# An antibody Fv against an Arthrobacter VapC toxin

The starting design was an antibody Fv of 221 residues, and it could not be placed with confidence on its target, a type II toxin-antitoxin system VapC family toxin from Arthrobacter.

Target sequence: MIYVDTSALAKIIVPERESEQLRRFFGTTENDRLATSHLTVVELHRTALRHPQVALTQTIASVLSHLNTTAMTQEIVNRAAALKPAALRALDAIHVATALEIRADLLVTYDRRMVEACQANNLEVVSPGAS

Starting design: VH: EVQLQQSGPELVQPGASVKISCKTSGYNIIFTVMHWVKQSHGKSLEWIGGIFPVPDITSYKQSFKDKATLTVDKSSSTAYMELNSLTSEDSAVYYCATDLSLYWGQGTLVTVSA VL: DILLTQSPAILSVSPGERVSFSCRASQSISDYLHWFQQRINGSPRLLIEYASESISGIPSRFSGSGSGTDFTLTINSVESEDIADYYCQQNYQEPFTFGSGTKLEIK

Folding the sequences together gives this model.
């Protein structure tokens, strides 16, 4: 099970250089299930408002239809509230808590704070194509 | 092991259409791009277009926009290229290639007979 | 369209020699230049991506360099199995384009 956060899914929707390496990574992980959070749905649509030149609503729906989207249950909220370190931002805590709750083997992100959060919580993390 | 297996050679008459298949195995094409490339005898490679199954985008070189139609059947992991209104200038080997063309099909020879 | 000009059209060398293939773009393409090998009756094979980045499974004698408009593929010590056509390709801007190729021959 591979958890994919909003920053990684945004690269599938709006192509950047890392998008090609990310797509290669997904291609080579054919048998792994991809998962994310209902929070990601909100974050992606908020990101899309800043890119008016692309028909992003249908694009987002297409992308999300190929992932398992996890509801923000009370158990996830409780875990997120207790995650270390104390400086961890609330939205990052929800992503990490969701990944831990579904027992993801690794998390894919391009956000440095998310990388630090995963490391602090012993969750394997990758950013394909990033230095 | 990643494999792109294309359909076999086609011998067709002018004005006909042909549909070439490219079946993938060992690689998840859902989040990647499938490119199609033409190689005429004694000539270089020419990009026809590409298709992203997700987020469902297709791009064509302008000269192929009315000649080629790219589709993907996500459930079978098979990409297709249909060429219409064939002429002798369409006689070539056609390749599918995925990602940054890291993986290539074996090619499909299309011969348009007079 | 971005024109890729490859030179020379034919390279003829002896085994063990160092050879270089040139590719020039009609405008800057940053490092979005990729090198392919095509043996007779074979499919193209990716050798180098992004001007200089190696591909797993490609012999280390192959290397690439360049940025902007001028790019070079180098084979440090040519082997007989390297007889092939070599193409550069850009994906900086659609339509993606290939060079006309350089044929490598072994004396």
């Amino acid at each position: 099970m591979i958890y994919v956060d909003t920053s990684a899914l945004a690269k599938i929707i709006v192509p950047e250089r890392e998008s090609e390496q990310l797509r290669r990574f997904f291609g080579t992980t054919e048998n792994d299930r991809l998962a994310t959070s209902h929070l990601t749905v909100v974050e992606l649509h908020r990101t899309a408002l800043r890119h008016p030149q692309v028909a992003l609503t249908q694009t987002i729906a297409s992308v999300l239809s190929h992932l398992n989207t996890t509801a923000m249950t009370q158990e996830i909220v409780n875990r997120a509230a207790a995650l270390k370190p104390a400086a961890l931002r609330a939205l990052d805590a929800i992503h990490v808590a969701t990944a831990l709750e579904i027992r993801a083997d690794l998390l894919v992100t391009y956000d440095r704070r998310m990388v630090e959060a995963c490391q602090a919580n012993n969750l394997e993390v990758v950013s394909p194509g990033a230095s | 092991e990643v494999q792109l297996q294309q359909s076999g050679p086609e011998l067709v008459q002018p004005g006909a259409s042909v549909k070439i298949s490219c079946k993938t195995s060992g690689y998840n094409i859902i989040f990647t791009v499938m490119h199609w490339v033409k190689q005429s005898h004694g000539k270089s490679l020419e990009w026809i277009g590409g298709i992203f199954p997700v987020p469902d985008i297709t791009s064509y070189k302008q000269s192929f926009k009315d000649k080629a139609t790219l589709t993907v059947d996500k459930s079978s992991s098979t990409a297709y290229m249909e060429l219409n209104s064939l002429t002798s200038e369409d006689s070539a080997v056609y390749y599918c290639a995925t990602d940054l063309s890291l993986y290539w099909g074996q090619g499909t020879l299309v011969t348009v007979s007079a | 369209d971005i024109l890729l000009t490859q030179s020379p059209a034919i390279l003829s060398v002896s085994p063990g020699e160092r050879v270089s293939f040139s590719c020039r773009a009609s405008q800057s393409i940053s490092d979005y230049l990729h090198w392919f090998q095509q043996r007779i009756n074979g499919s193209p094979r990716l050798l180098i991506e992004y001007a200089s980045e190696s591909i797993s499974g490609i012999p280390s004698r192959f290397s690439g360099s360049g940025s902007g408009t001028d790019f070079t593929l180098t084979i440090n010590s040519v082997e007989s199995e390297d007889i092939a056509d070599y193409y550069c390709q850009q994906n900086y801007q659609e339509p993606f384009t290939f060079g006309s190729g350089t044929k490598l021959e072994i004396k």

However plausible, all structures and binding effects here were predicted, not measured. Each variant was made from the working design, the best one at that point. Numbering is sequential along each chain and follows no antibody scheme.

## The heavy-chain loops and light-chain framework

The first variant combined heavy-chain p.Asp56Ser, in CDR-H2, with light-chain p.Glu49Asp, in the framework. Neither original residue had assignable contacts. Introduced into the starting design, the pair produced a loss in predicted binding. The complex remained uncertain and offered no explanation, and both replacements were dropped.

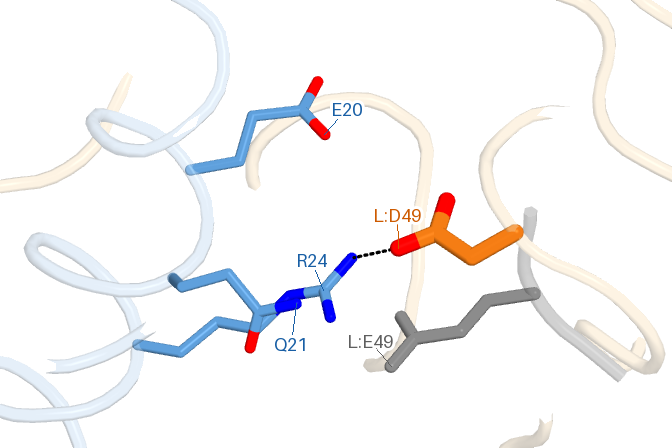
Light-chain p.Glu49Asp is shown with target Glu20, Gln21 and Arg24, with the old side chain gray, the new one orange and target residues blue. Only one of the repeated predictions is pictured each time, with dashes for its possible hydrogen bonds; a bond that most other predictions lack is treated as absent in the text.

Heavy-chain p.Leu100Gly removed a CDR-H3 side chain whose contacts were likewise unknown. In silico, affinity improved over the starting design, and this variant became the working design. The Fv now had a defined position, with the backbone of heavy-chain Gly100 hydrogen-bonded to target Glu20. Glycine's small size and flexibility probably let the loop approach the target helix.

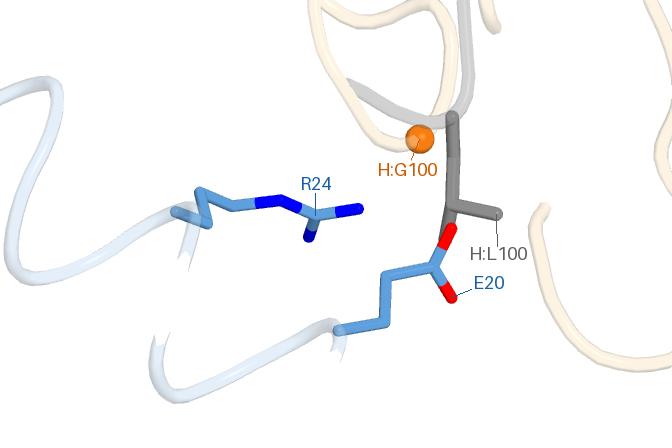
Heavy-chain p.Leu100Gly is shown with target Glu20 and Arg24.

In CDR-H1, heavy-chain p.Tyr27Asn replaced a ring that lay against target Gly27 and Thr28. Carrying it, the Fv was predicted to be a far weaker binder than the working design, so tyrosine stayed. No reliable placement remained. A glycine leaves a flat patch on a helix, which a broad ring presumably covered better than a short amide could.

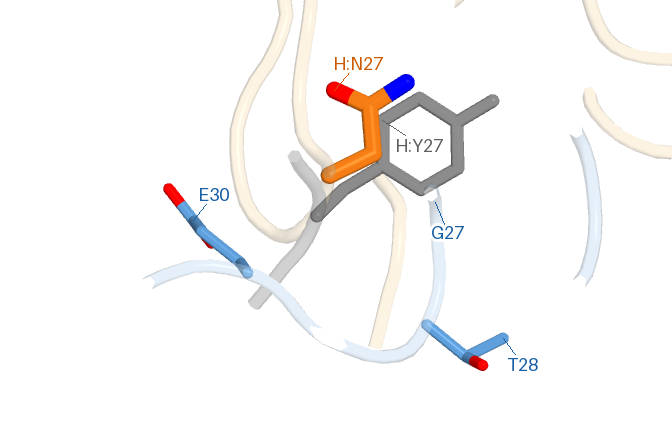
Heavy-chain p.Tyr27Asn is shown with target Gly27, Thr28 and Glu30.

Heavy-chain p.Phe52Asn and p.Gly100Lys came together. The CDR-H2 phenylalanine had rested against target Arg23, and the glycine had bonded to target Glu20. When both were applied, computed binding went down sharply, and the pair was discarded. The complex again became uncertain. Lysine may have crowded CDR-H3 despite the nearby opposite charge, but losing the ring could also have mattered.

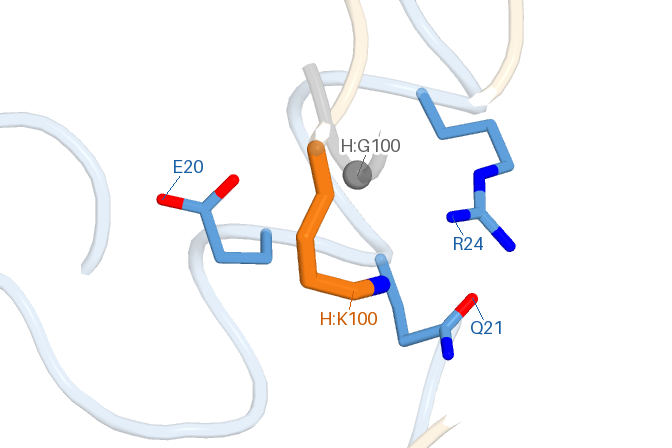
Heavy-chain p.Gly100Lys is shown with target Glu20, Gln21 and Arg24.

## Around target Glu20, Arg23 and Arg24

The next variant paired heavy-chain p.Ile30Ser and p.Asp99Gly. The CDR-H1 isoleucine had touched target His66. The CDR-H3 aspartate had formed a salt bridge with target Arg23, but also sat near the like charge of target Glu20. All told, the variant was predicted to bind far more strongly, and it became the working design.

Heavy-chain Ser30 hydrogen-bonded to target Asn31, and the heavy-chain Gly99 backbone to target Arg24. Further hydrogen bonds joined heavy-chain Tyr27 to the target Arg24 backbone, and heavy-chain Asn28 to target Thr29 and Asn31. Some packing on target Arg23 was lost, as was the bond from heavy-chain Gly100. Relief of charge repulsion and a better-anchored CDR-H1 plausibly outweighed the lost salt bridge, though neither replacement was tested alone.

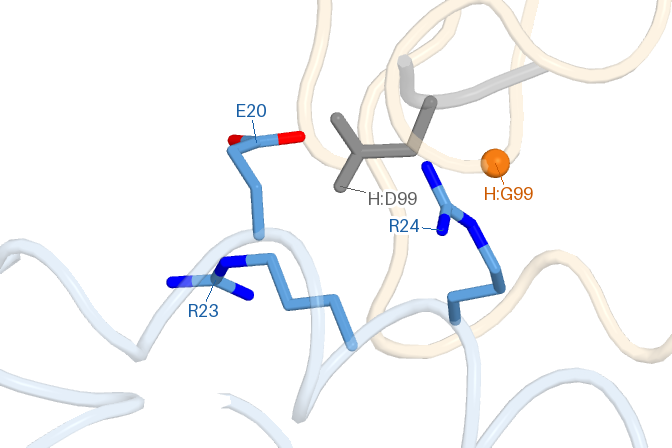
Heavy-chain p.Asp99Gly is shown with target Glu20, Arg23 and Arg24.

Light-chain p.Ile55Leu changed a CDR-L2 residue that only grazed target Arg24. The upshot was that predicted binding stayed about the same, and isoleucine was retained. Leucine made equally marginal contact, so the exchange of isomers probably altered little at the interface.

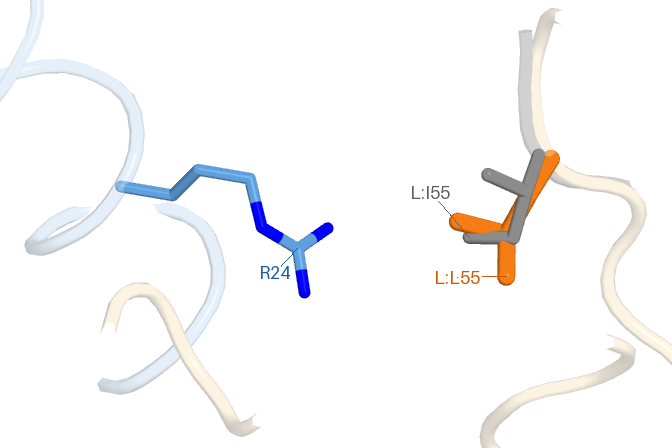
Light-chain p.Ile55Leu is shown with target Arg24.

Heavy-chain p.Ile57Leu and p.Gly99Thr altered a CDR-H2 residue that brushed target Thr59 and the glycine that bonded to target Arg24. Introduced into the working design, they produced a large loss in predicted binding and were dropped. The leucine had no lasting contact, while the threonine kept the backbone bond and pressed against target Arg24. Despite some new contacts elsewhere, heavy-chain Tyr27 lost its hydrogen bond, and light-chain Tyr50 and Glu53 let go of target Gln21. A branched side chain in CDR-H3 may have shifted how both chains sat.

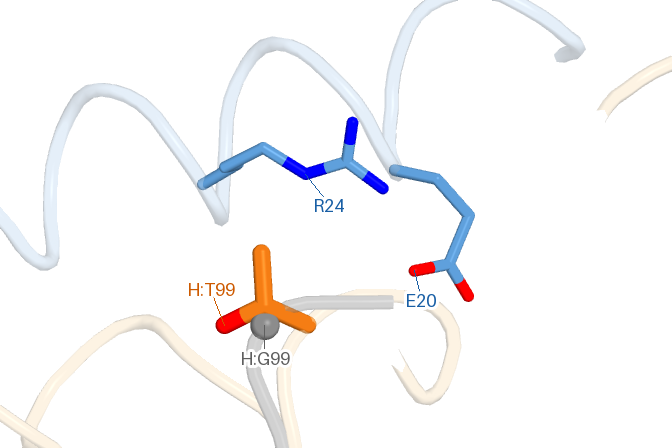
Heavy-chain p.Gly99Thr is shown with target Glu20 and Arg24.

Heavy-chain p.Phe52Asp was combined with light-chain p.Tyr32Lys. The phenylalanine had contacted target Arg23, while the CDR-L1 tyrosine had lain along target Arg17 and hydrogen-bonded to its backbone. In silico, affinity was on par with the working design, which was left unchanged. The aspartate formed a salt bridge with target Arg23, but the lysine found no stable partner. A gain at one arginine may have cancelled a loss at the other.

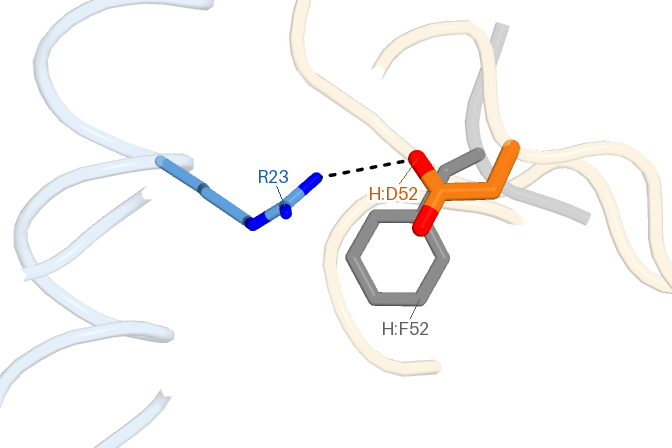
Heavy-chain p.Phe52Asp is shown with target Arg23.

## CDR-H1 and CDR-H2 against the target helices

Heavy-chain p.Tyr27Lys and p.Phe31Val replaced two aromatic residues. The tyrosine had covered target Gly27 and bonded to the target Arg24 backbone. The phenylalanine had nestled among target Phe26, Leu34, Val63 and His66, its backbone bonded to target Arg23. Carrying both, the Fv was expected to be a far weaker binder, and neither was kept. It could no longer be placed reliably, perhaps because too much nonpolar packing had gone.

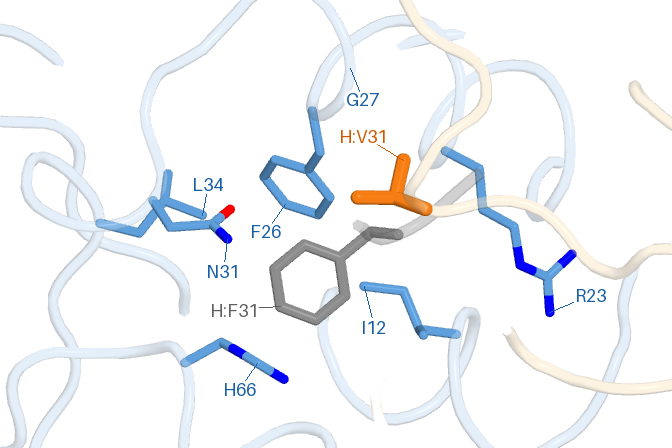
Heavy-chain p.Phe31Val is shown with target residues including Arg23, Phe26, Leu34 and His66.

Heavy-chain p.Thr32Asn and p.Val33Ile changed neighbours that only skimmed target Arg23 and, for the valine, target Glu20. When they were applied, computed binding went up, and both entered the working design. The asparagine lay against target Arg23 and hydrogen-bonded to its backbone, while the isoleucine stayed peripheral. Heavy-chain Gly100 regained its bond to target Glu20, although the heavy-chain Phe31 backbone bond and light-chain contacts with target Gln21 were lost. The amide's reach was a likely explanation, but the isoleucine may have contributed.

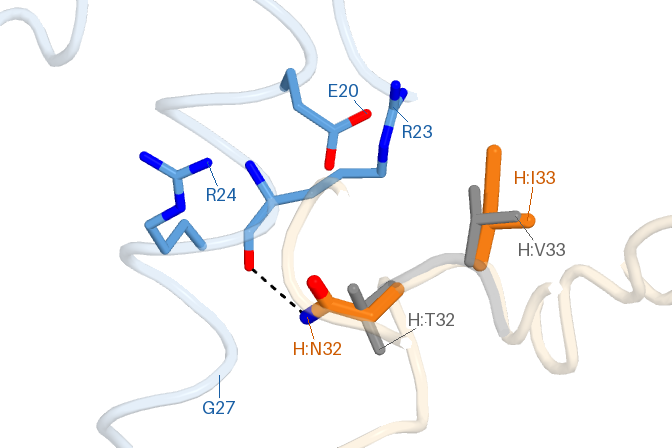
Heavy-chain p.Thr32Asn and p.Val33Ile are shown with target Glu20, Arg23, Arg24 and Gly27.

Heavy-chain p.Asn32Val and p.Pro55Ile replaced that asparagine at target Arg23 and a CDR-H2 proline resting on target Thr59. All told, the variant bound more weakly in the model and was set aside. The isoleucine still met target Thr59, but the valine made only glancing contact with target Arg23 and Gly27, and heavy-chain Phe31 lost touch with target Val63. Valine's side chain cannot hydrogen-bond, which may explain part of the decline.

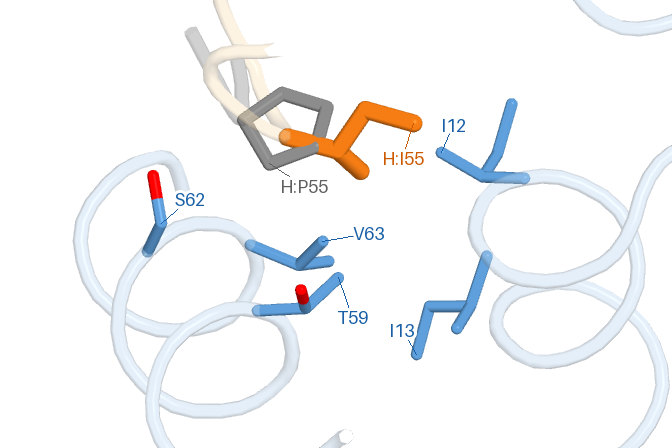
Heavy-chain p.Pro55Ile is shown with target residues including Thr59, Ser62 and Val63.

Heavy-chain p.Ser30Thr and p.Phe52Glu changed the serine bonded to target Asn31 and the ring beside target Arg23. The upshot was better predicted binding, and both were carried forward. Threonine kept the hydrogen bond and, with its extra methyl group, packed against target Asn31 and His66. Glutamate formed a salt bridge with target Arg23. The heavy-chain Phe31 backbone bond returned, while that of heavy-chain Gly100 disappeared. Closer packing, charge pairing or both could have supplied the gain.

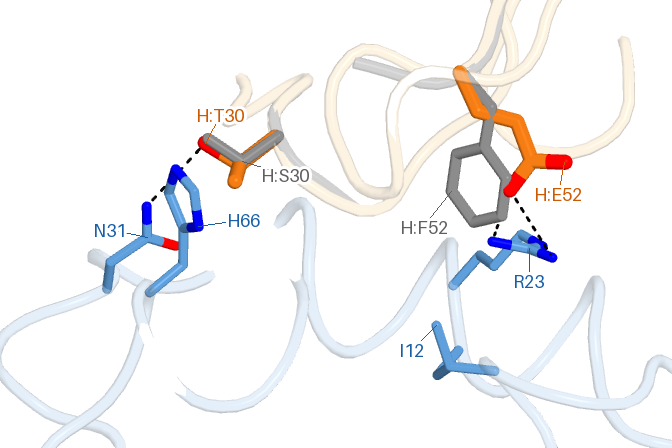
Heavy-chain p.Ser30Thr and p.Phe52Glu are shown with target Ile12, Arg23, Asn31 and His66.

Heavy-chain p.Asn32Arg, made alone, removed the amide bonded to the target Arg23 backbone. Introduced into the working design, it produced a large loss in predicted binding and was rejected. No dependable complex emerged. A long, positive side chain was probably hard to accommodate beside target Arg23 and Arg24.

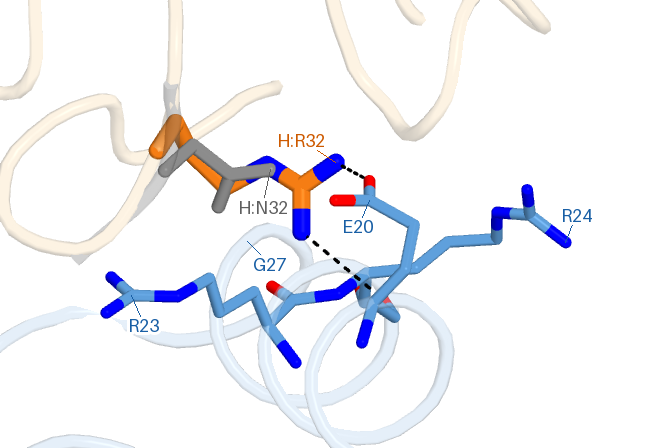
Heavy-chain p.Asn32Arg is shown with target Glu20, Arg23, Arg24 and Gly27.

Heavy-chain p.Phe31Leu replaced the ring seated among target Phe26, Leu34, Val63 and His66. In silico, affinity declined relative to the working design, so phenylalanine stayed. Leucine preserved the backbone bond to target Arg23 but, within that pocket, reached only target Phe26. Hydrophobicity alone seemed insufficient without the ring's size and shape, consistent with the earlier variant that had valine here.

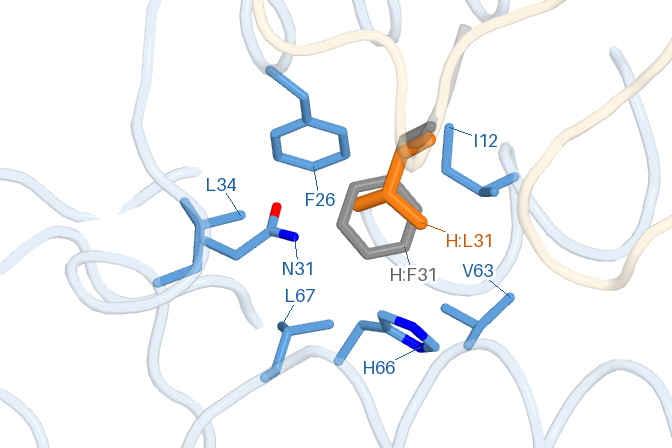
Heavy-chain p.Phe31Leu is shown with target residues including Phe26, Leu34, Val63 and His66.

Heavy-chain p.Pro55Ser changed the proline, which by then touched target Thr59 and Val63. Carrying it, the Fv was predicted to be a stronger binder, and it became the working design. Serine only brushed target Thr59 and Ser62, while heavy-chain Lys74, in the framework, came to rest on target His66. The serine's own contacts did not explain the gain; releasing proline's backbone constraint may have let the region settle.

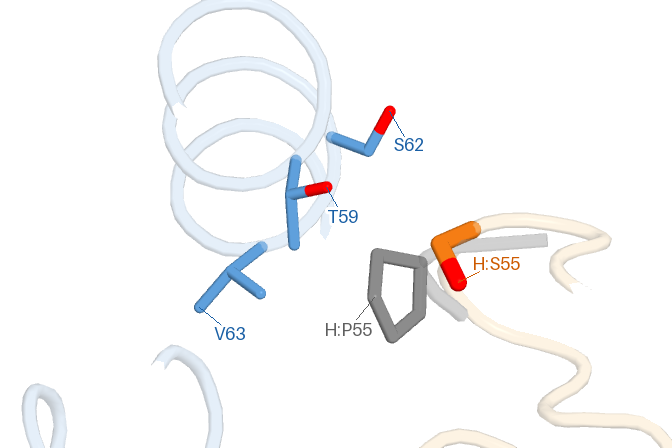
Heavy-chain p.Pro55Ser is shown with target Thr59, Ser62 and Val63.

## The light chain and CDR-H3 near target Arg17 to Gln21

Light-chain p.Asp31Glu and p.Tyr50Asp were tried together. The CDR-L1 aspartate had formed a salt bridge with target Arg17. The CDR-L2 tyrosine had bonded to that arginine's backbone and lain against both it and target Gln21. When the pair was applied, computed binding went down, and it was dropped. Neither new residue held a contact, and light-chain Tyr32 lost its hydrogen bond. Negative charge near an arginine apparently could not substitute for fit.

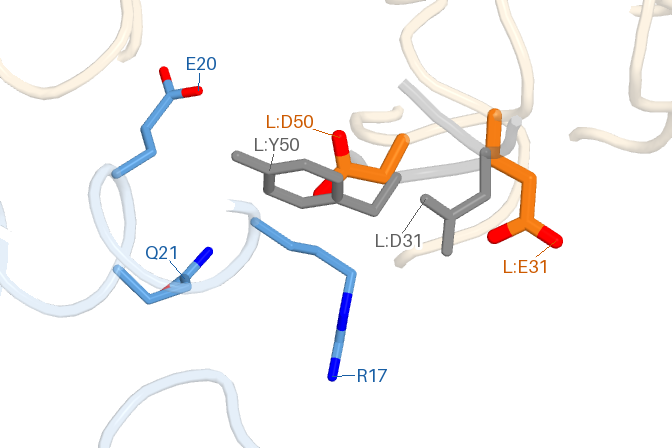
Light-chain p.Tyr50Asp and p.Asp31Glu are shown with target Arg17, Glu20 and Gln21.

Heavy-chain p.Gly100Leu restored the original residue where glycine now scarcely touched target Glu20 and Arg24. All told, the variant was predicted to bind more weakly, and glycine was retained. Leucine leaned on target Glu20, but heavy-chain Tyr27 and light-chain Tyr32 lost hydrogen bonds, and light-chain Glu49 lost its packing against target Gln21. Glycine's value therefore probably lay more in leaving room than in any bond of its own.

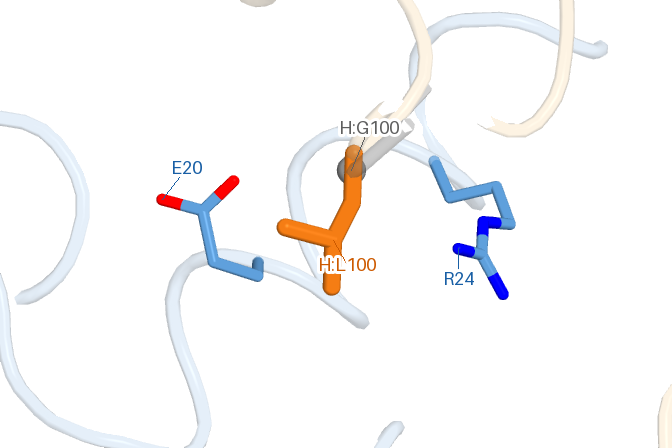
Heavy-chain p.Gly100Leu is shown with target Glu20 and Arg24.

## The whole interface

The best design overall differed from the start by heavy-chain p.Ile30Thr, p.Thr32Asn, p.Val33Ile, p.Phe52Glu, p.Pro55Ser, p.Asp99Gly and p.Leu100Gly. Its predicted binding was far better, and its interface was modelled with confidence.

Final design: VH: EVQLQQSGPELVQPGASVKISCKTSGYNITFNIMHWVKQSHGKSLEWIGGIEPVSDITSYKQSFKDKATLTVDKSSSTAYMELNSLTSEDSAVYYCATGGSLYWGQGTLVTVSA VL: DILLTQSPAILSVSPGERVSFSCRASQSISDYLHWFQQRINGSPRLLIEYASESISGIPSRFSGSGSGTDFTLTINSVESEDIADYYCQQNYQEPFTFGSGTKLEIK

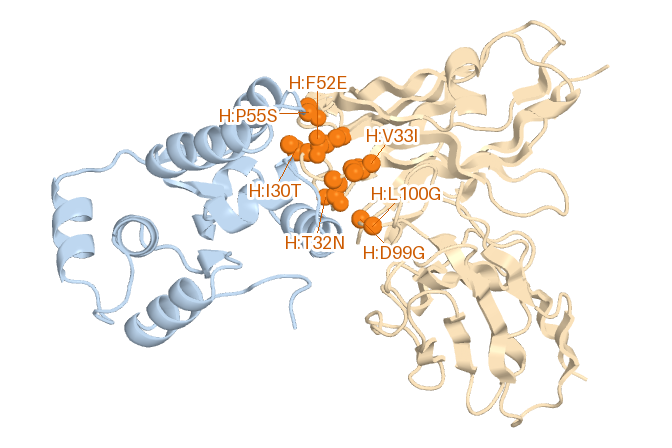
The final complex is shown with the target pale blue, the binder pale orange and side chains that differ from the start as orange spheres.

On the heavy chain, the predictions favored aromatic residues at 27 and 31, one covering target Gly27 and the other filling the pocket around target Phe26. They favored compact hydrogen-bonding residues at 30 and 32, facing target Asn31 and the target Arg23 backbone, and glutamate at 52 to pair with that arginine, although these gains all arose in paired replacements. Serine was preferred to proline at heavy-chain 55, and glycine suited heavy-chain 99 and 100.

On the light chain, the predictions favored keeping Tyr32 and Tyr50 against target Arg17, with acidic Asp31, Glu49 and Glu53 engaging the patch formed by target Arg17, Gln21 and Arg24. They argued against bulk at heavy-chain 99 and 100, arginine at heavy-chain 32, and giving up a well-seated ring for a side chain that made no compensating contact.